Client: The target is a NUDIX hydrolase from Chrysiogenaceae.

Target sequence: MNIPCVSAYSEKPLLSRLQRKIQNRPLRPRFYSPECNVASVILPVLAHGTSSEVLFIRRAADGYHHSRQISFPGGRLEPGEDPLQCALREFEEEMGAAVPQDSVAGLVDIGFAHVSCSRINCYLAVVEEPLTFAPNPREVEYIIRVPLNFFLYLDTVPVEYFEHGSECIISPVFQYRSERIWGATARMMATFLTEVNNTIEEKHV

Starting nanobody, numbered sequentially along the chain: DVQLVESGGGLVQPGGSLRLSCAASESIYSYFTMAWYRQGPGEQRELVAVIILDILKHYADSVKGRFTISRDNAKNMVYLLMSNLRPEDTAVYYCNRDDNSPWGQGTQVTVSS

Co-folded model of the target and the binder:
């Protein structure tokens, strides 16, 4: 059952304001490790009419560290590759569809996956046109579409945390049907949700 | 390096209420996770409440339904509203960010009849 939400205020003006805020937002990495791998992902918001969906993928089973994990489409940079071009290339390779470059609003987060020592450039893309996906079965088991409203209606969530050196890292866990979104993906999603909420609640600034 | 100052503790009877405050020396909106912890006599510090964003919250089972975490990013403040207090809530309460921020001095909450 779909629950009416606050984002029903007119998603197009909200998403337009969000895109502008992301473009002008200073980023400050929470975790910086220059020796780690660099990766890029697209956080895709599929914006159709009055409702929007956030797209994730279930990774194919024979990956090593990320086997069967839920993530945004993306992957590691190739030598000399620009981080945004990496995100776009990986998206097309994995999803079988290209994100229009003018749909990319910018970096929403620079995330960090401690287990694999990866610094992840997370780009927001707000895609208003329909895309026809042909997922690459070598990379993607299946596509997961989560209504943006699911996230906006959450009040309390489970958390997981672990110690890394002297730090205690606290991450949300999002459970959508049988899908558990956790780790760096959940943290980047939480950063995005903060920007959505701030855009809705501009009067609080 | 953010500095966090806790206040609002005190002595209260069982069933009473208190509102703790945490003042940050700089903006906390760039550091999304804020949390309250507590440490009772002879105990380890334990997580009490977490706020991720203005709307995503997590509570320890022992305080669910009684405590409410909130934040005011314009004032760089985090709050813990504690209701229906019990003697086992007696502890020094600390706020912190999800990073290497130094701990503050905390604020003592004492619940006794």
């Amino acid at each position: 059952m779909n629950i009416p939400c606050v984002s029903a205020y007119s998603e197009k003006p909200l998403l337009s304001r969000l895109q502008r805020k992301i473009q002008n937002r200073p980023l400050r990495p929470r975790f910086y490790s220059p020796e780690c791998n660099v990766a890029s992902v697209i956080l895709p918001v599929l914006a159709h009419g009055t409702s929007s969906e956030v797209l994730f993928i279930r990774r194919a089973a024979d990956g090593y560290h990320h086997s069967r994990q839920i993530s945004f489409p993306g992957g590691r940079l190739e030598p000399g590759e620009d981080p945004l071009q990496c995100a776009l290339r990986e998206f097309e390779e994995e999803m079988g569809a290209a994100v229009p470059q003018d749909s990319v609003a910018g970096l929403v987060d620079i995330g960090f996956a401690h287990v694999s020592c990866s610094r992840i450039n997370c780009y927001l893309a707000v895609v208003e046109e329909p895309l026809t996906f042909a997922p690459n079965p070598r990379e993607v088991e299946y596509i997961i579409r989560v209504p943006l409203n699911f996230f906006l209606y959450l009040d309390t969530v489970p958390v997981e945390y672990f110690e890394h050196g002297s730090e205690c890292i606290i991450s949300p866990v999002f459970q959508y049907r049988s899908e558990r979104i956790w780790g760096a993906t959940a943290r980047m999603m939480a950063t995005f949700l903060t920007e959505v909420n701030n855009t809705i609640e501009e009067k609080h600034v | 390096d953010v500095q966090l100052v806790e206040s609002g503790g005190g002595l209260v009877q069982p069933g009473g209420s208190l509102r703790l405050s945490c003042a940050a020396s700089e903006s906390i909106y760039s550091y999304f996770t804020m949390a309250w912890y507590r440490q009772g006599p002879g105990e380890q510090r334990e997580l009490v409440a977490v706020i991720i964003l203005d709307i995503l919250k997590h509570y320890a089972d022992s305080v669910k339904g009684r405590f409410t975490i909130s934040r005011d990013n314009a004032k760089n403040m985090v709050y813990l509203l504690m209701s229906n207090l019990r003697p086992e809530d007696t502890a020094v309460y600390y706020c912190n960010r999800d990073d290497n921020s130094p701990w503050g001095q905390g604020t003592q909450v004492t619940v006794s009849s």

Consultant: None of these binders has been made or tested, so every structure and binding effect here is a prediction.

Client: With I55Y and H58W, would the binder hold the target more firmly?

Consultant: No, less firmly, the predictions say. In the binder's CDR2, Tyr55 keeps isoleucine's contact with target Asn197 and adds Ile3. Trp58 lies against target Pro158 and Val159 but loses histidine's hydrogen bond to the Val157 backbone. That loss may matter, though the two effects can't be separated. The starting design remains the template.

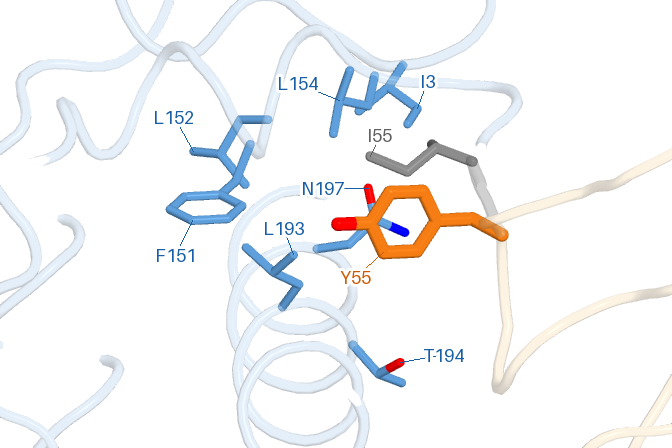
I55Y near target Ile3, Thr194 and Asn197, with the old side chain gray, the new one orange and target residues blue. Only one of the repeated predictions is pictured each time, with dashes for its possible hydrogen bonds; the description keeps to bonds found in a majority of the models.

Client: Is a variant with D54T and I55V going to bind worse?

Consultant: No, it is predicted to bind better. Binder Asp54 only grazes target Asn198, whereas Thr54 rests on Thr194. Val55 extends isoleucine's contact with Asn197 to Leu193 and Thr194. Compact, uncharged side chains may fit this target helix more closely. Both substitutions enter the template.

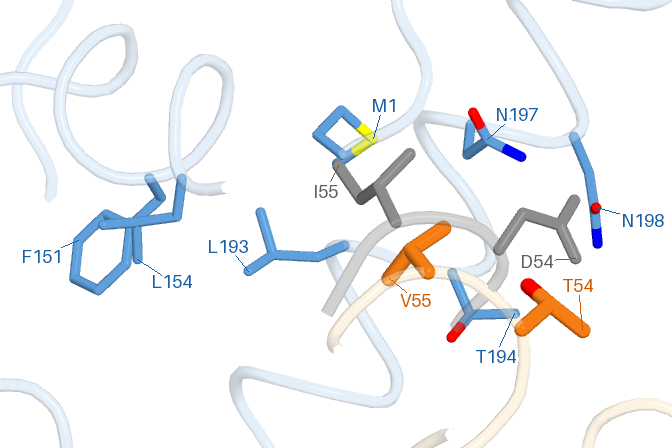
I55V and D54T beside target Leu193, Thr194, Asn197 and Asn198.

Client: Does F32E enhance binding?

Consultant: Yes, predicted binding improves. In CDR1, binder Phe32 leans on target Arg30, while Glu32 forms a salt bridge with it, a plausible source of the gain. Binder Thr33 also gains a hydrogen bond to the target's Ile170 backbone, although a few CDR2 contacts go. Glu32 is carried forward.

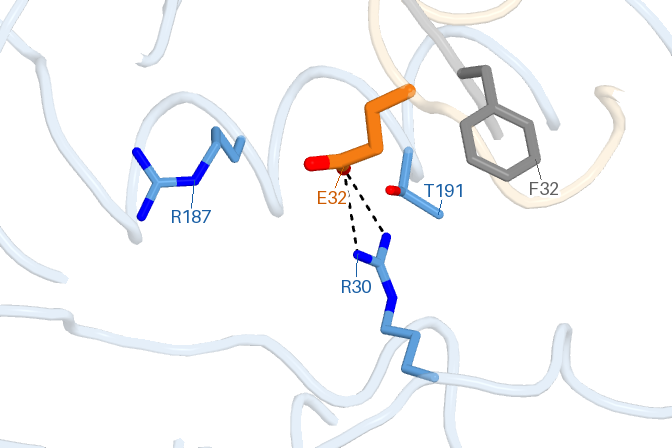
F32E with target Arg30, Arg187 and Thr191.

Client: Do Y29E and T54D undermine what the template does well?

Consultant: Yes, they lower predicted binding. Binder Tyr29 packs against target Arg28, while Glu29 makes a backbone hydrogen bond to it without forming a salt bridge. Position 54 hardly meets the target with either side chain, but binder Leu53 loses target Thr194. Either substitution could be responsible, and neither is kept.

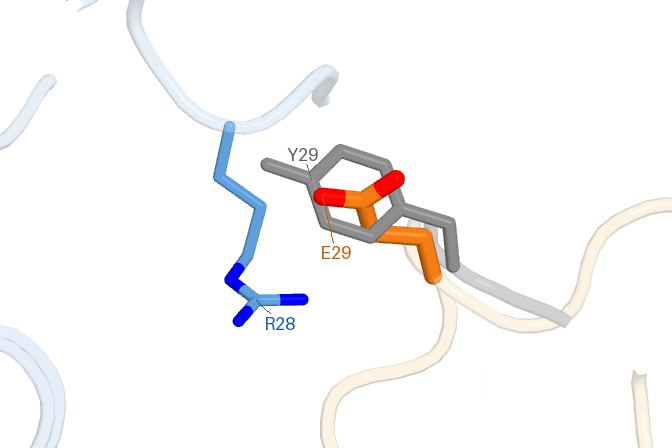
Y29E next to target Arg28.

Client: If the binder carried T33Q and H58P, would its grip be firmer?

Consultant: No, the predicted grip is far weaker. In the template, binder Thr33 packs against target Ile170 and bonds to its backbone, while His58 bonds to the Val157 backbone and touches Val159. The variant has no reliable pose, so its contacts are unknown. Proline might distort the binder's strand, or glutamine might be too long.

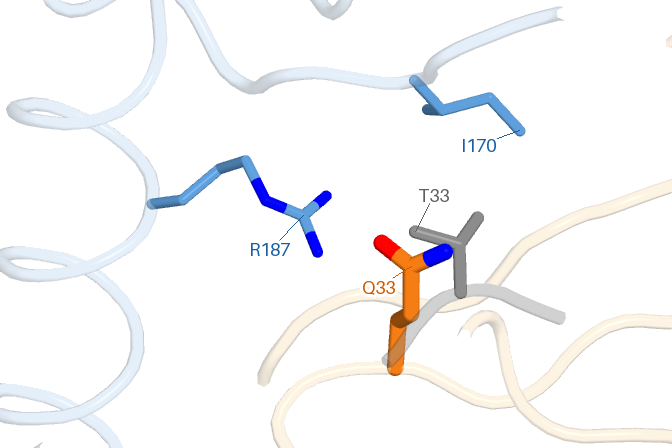
T33Q with target Ile170 and Arg187.

Client: Will the L56T variant bind worse?

Consultant: Yes, it is expected to. Binder Leu56 sits among target Met1, Val157, Pro172, Phe174 and Ala190, and Thr56 retains only Val157. A shorter, more polar side chain probably leaves this hydrophobic patch underfilled. Leucine stays.

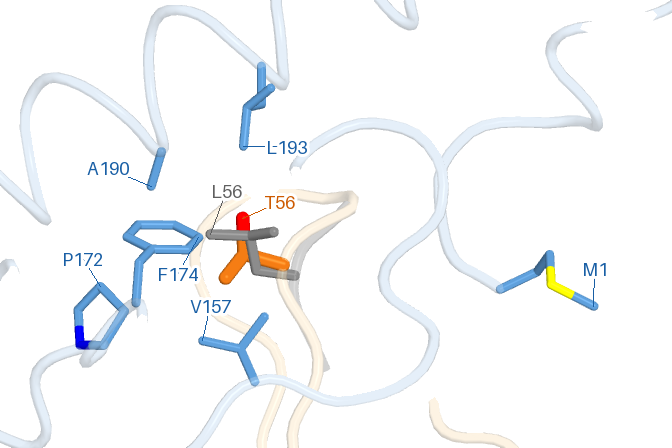
L56T among target Val157, Pro172, Phe174 and Ala190.

Client: Do K57Y and D98E strengthen binding?

Consultant: No, predicted binding is about the same. Binder Tyr57 keeps lysine's backbone-to-backbone hydrogen bond with target Val157, which needs no particular side chain. In CDR3, Glu98 gives up aspartate's bond to the target's Ile170 backbone and rests on Ile169. The template is unchanged.

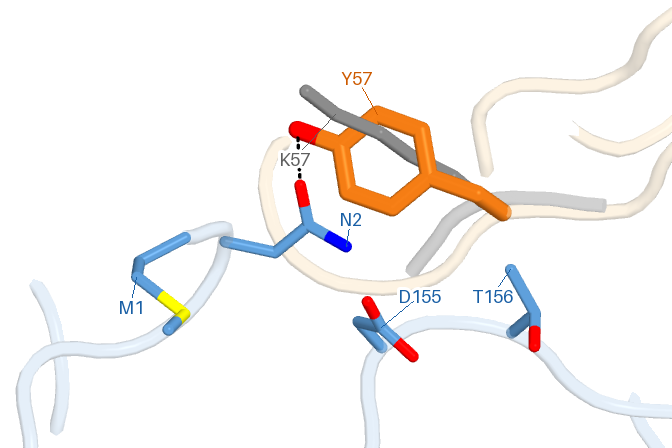
K57Y near target Asp155 and Thr156.

Client: Do E32F and D99G undercut the template?

Consultant: No, in the predictions they build on it. Binder position 32 gives up its salt bridge, but the restored phenylalanine now reaches target Pro172, Arg187 and Ala190 as well as Arg30. Gly99 drops aspartate's contact with target Cys168, and binder Lys57 regains a salt bridge and a backbone bond with target Asp155. Glutamate beat phenylalanine earlier, so context seems to matter: glycine may let the ring settle differently, though this trial doesn't isolate that. Both substitutions are carried forward.

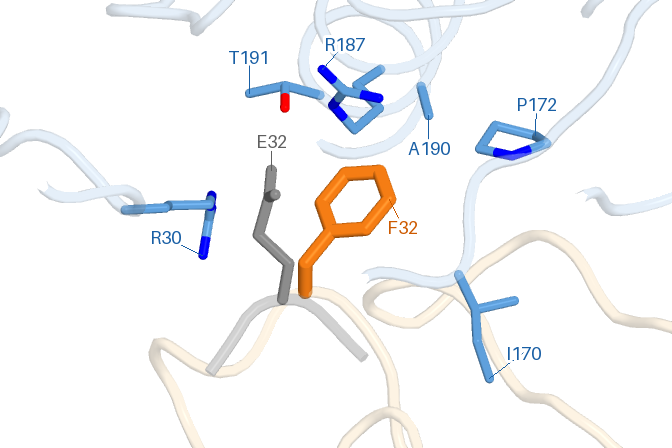
E32F with target Arg30, Pro172, Arg187 and Ala190.

Client: Would F32N give a firmer hold?

Consultant: No, the modelled hold is much weaker. Binder Asn32 hydrogen-bonds to target Thr191 but loses the ring's packing against Arg30, Pro172, Arg187 and Ala190. The salt bridge from binder Lys57 also goes. A short, neutral amide apparently replaces neither a large nonpolar surface nor glutamate's charge pairing.

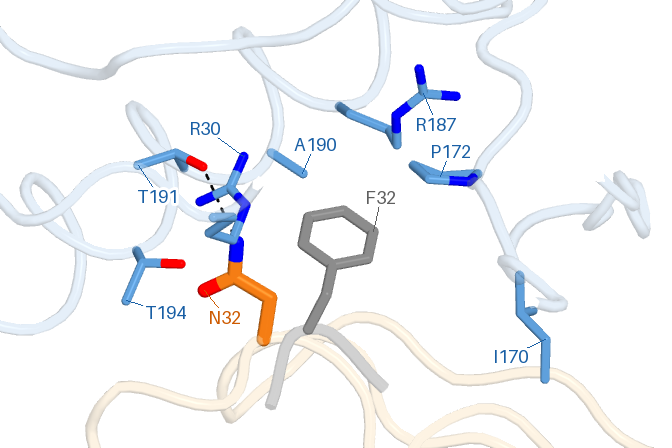
F32N near target Arg30, Pro172, Arg187 and Thr191.

Client: Is I52Y going to weaken binding?

Consultant: Yes, according to the predictions. Binder Ile52 touches target Pro172, and tyrosine adds Val157, Ile170 and Ser171, with a hydrogen bond to the Ser171 backbone. However, binder Leu56 loses target Val157, and binder Asp98 loses Ile169 and Ile170. The larger ring seems to gain its contacts at the expense of other binder residues, so isoleucine stays.

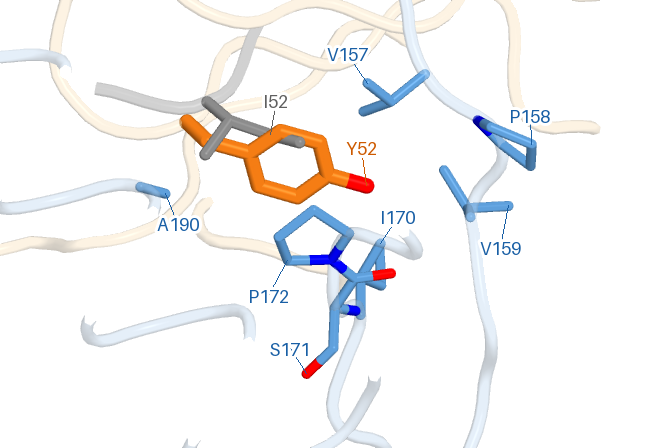
I52Y among target Val157, Ile170, Ser171 and Pro172.

Client: Does Y59R improve binding?

Consultant: No, it reduces predicted binding. Binder Tyr59 rests on target Thr156. Arg59 forms a salt bridge with target Asp155 and hydrogen bonds with Asp155 and Thr156, but binder Lys57 loses both its salt bridge and its backbone bond to Asp155. Arginine probably just takes over an existing partner while sacrificing the ring's packing.

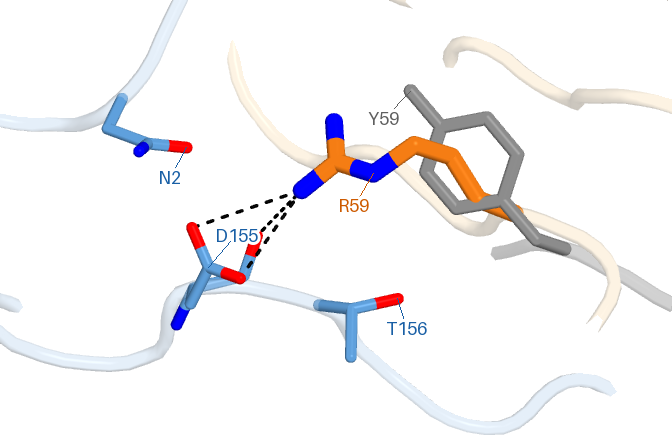
Y59R beside target Asp155 and Thr156.

Client: Do T33V and N100P erode the template's strengths?

Consultant: No, the variant is predicted to keep pace. Binder Val33 packs against target Ile170, as the similarly shaped threonine does. Pro100 keeps target Glu167 but loses asparagine's packing and hydrogen bond with Cys168. Binder Gly99 now bonds to the Cys168 backbone, and binder Asp98 trades Ile169 and Ile170 for a salt bridge with target Arg187. These exchanges may cancel out, and the template stands.

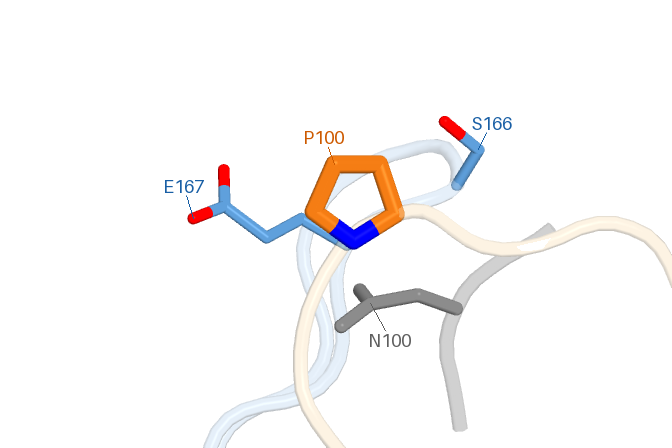
N100P near target Ser166 and Glu167, with the old binder laid onto the new pose.

Client: With F32M, would the binder hold on more tightly?

Consultant: No, about as tightly as before, by prediction. Binder Met32 keeps only target Arg187 from the ring's contacts, while binder Leu53 picks up target Ala190. The contacts alone don't explain the tie, but comparison with asparagine suggests that a sizeable nonpolar side chain can serve without being aromatic. Phe32 stays.

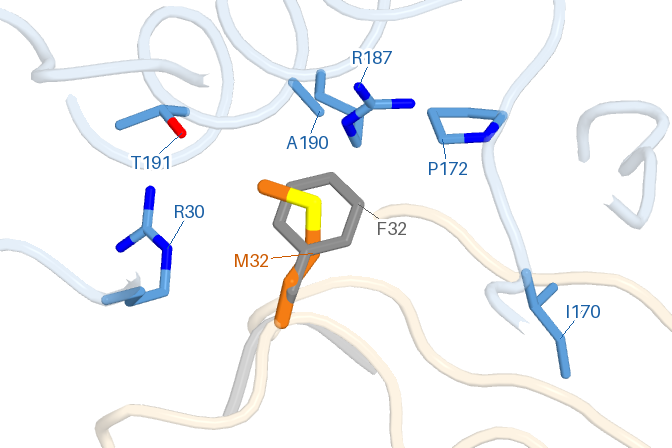
F32M with target Arg30, Pro172, Arg187 and Ala190.

Client: Is the H58T variant going to bind less well?

Consultant: Yes, its computed binding is weaker. Binder Thr58 still touches target Val159 but lacks histidine's hydrogen bond to the Val157 backbone, and nearby binder Leu56 loses target Phe174. The tryptophan variant lacks the same bond, which suggests that histidine's reach and polar ring suit this strand edge.

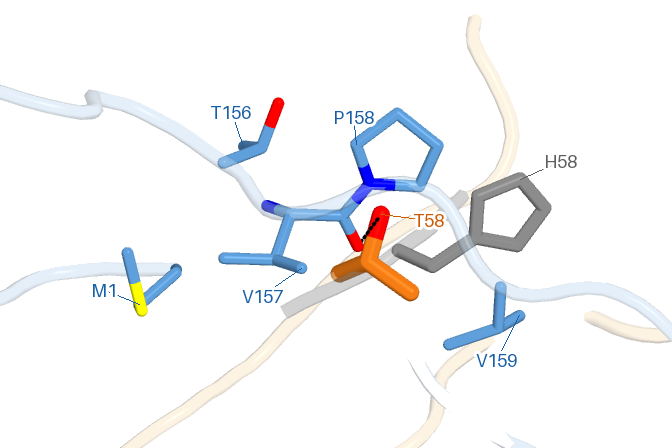
H58T alongside target Val157, Pro158 and Val159.

Client: Do A35L and D98E enhance binding?

Consultant: No, predicted binding falls sharply. Binder Ala35 only brushes target Ile170, while Leu35 presses on it. Glu98 keeps the bond to the Ile170 backbone and swaps Ile169 for a salt bridge with target Arg187. The pose shifts, and binder Phe32 loses target Pro172, Arg187 and Ala190. D98E appeared earlier in a neutral pair, so I suspect leucine's bulk, although that was a different template.

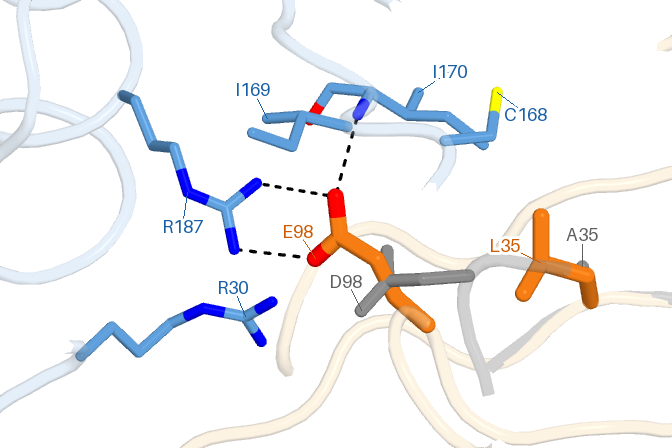
D98E and A35L near target Ile169, Ile170 and Arg187, with the old binder laid onto the new pose.

Client: Do Y29F and D98V undermine the template?

Consultant: Yes, severely, in the predictions. Binder Tyr29 barely reaches target Arg30, and Phe29 has no stable contact. Val98 packs against target Ile170 but loses aspartate's backbone bond there and its contact with Ile169, while binder Thr33 loses Ile170. A nonpolar residue at 98 may be the problem, but other variants lose that bond at no net cost, and Y29F isn't tested alone.

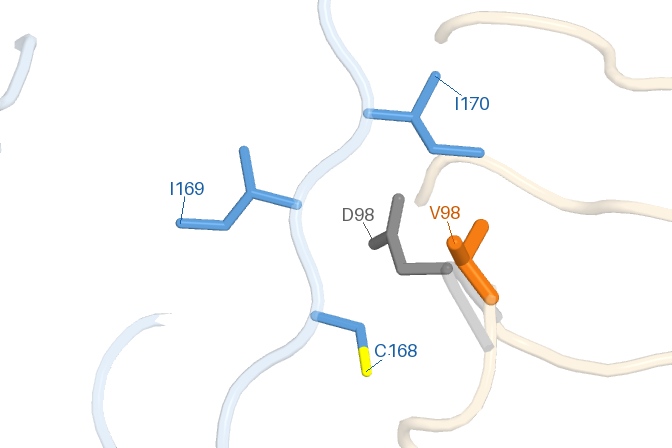
D98V beside target Cys168, Ile169 and Ile170.

Client: Which design is best overall?

Consultant: The one carrying D54T, I55V and D99G, with position 32 back to phenylalanine. It is predicted to bind far better than the starting design, with a confidently modelled interface.

Its sequence: DVQLVESGGGLVQPGGSLRLSCAASESIYSYFTMAWYRQGPGEQRELVAVIILTVLKHYADSVKGRFTISRDNAKNMVYLLMSNLRPEDTAVYYCNRDGNSPWGQGTQVTVSS

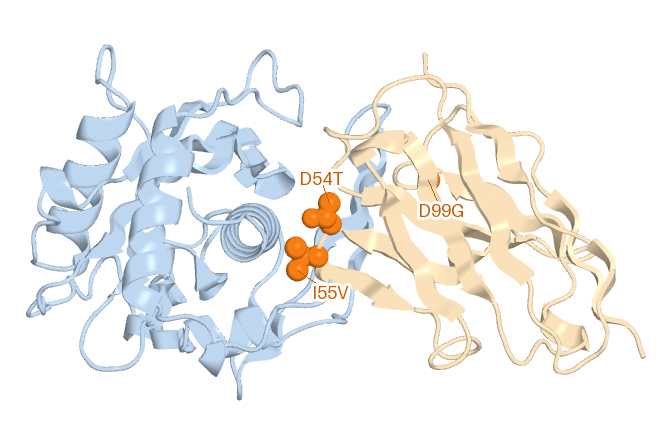
The whole final complex, with the target pale blue, the binder pale orange and side chains that differ from the start as orange spheres.

Client: What does this target want from a binder?

Consultant: The predictions favor a CDR2 that combines hydrophobic packing with backbone bonds. Binder Leu56 covers target Val157, Phe174 and Ala190, Ile52 meets Pro172, and Leu53 and the compact Val55 lie along the helix around Thr194. Binder Lys57 pairs with the target backbone at Asp155 and Val157, His58 adds a hydrogen bond, and Tyr59 rests on Thr156.

In CDR1, they favor phenylalanine or methionine at binder position 32, near target Arg187, at least with Gly99 present. Threonine or valine at 33 suits target Ile170. In CDR3, binder Asp98 and Asn100 bond to the target backbone at Ile170 and Cys168, though some rearrangement is tolerated.

They disfavor asparagine at binder position 32, threonine at 56 or 58, a bulky ring at 52, and an arginine at 59 that competes with Lys57. Leu35, Val98, Gln33 and Pro58 in the binder also deserve caution, although each appears only in a pair. Added contacts seem most useful when they leave the existing ones in place.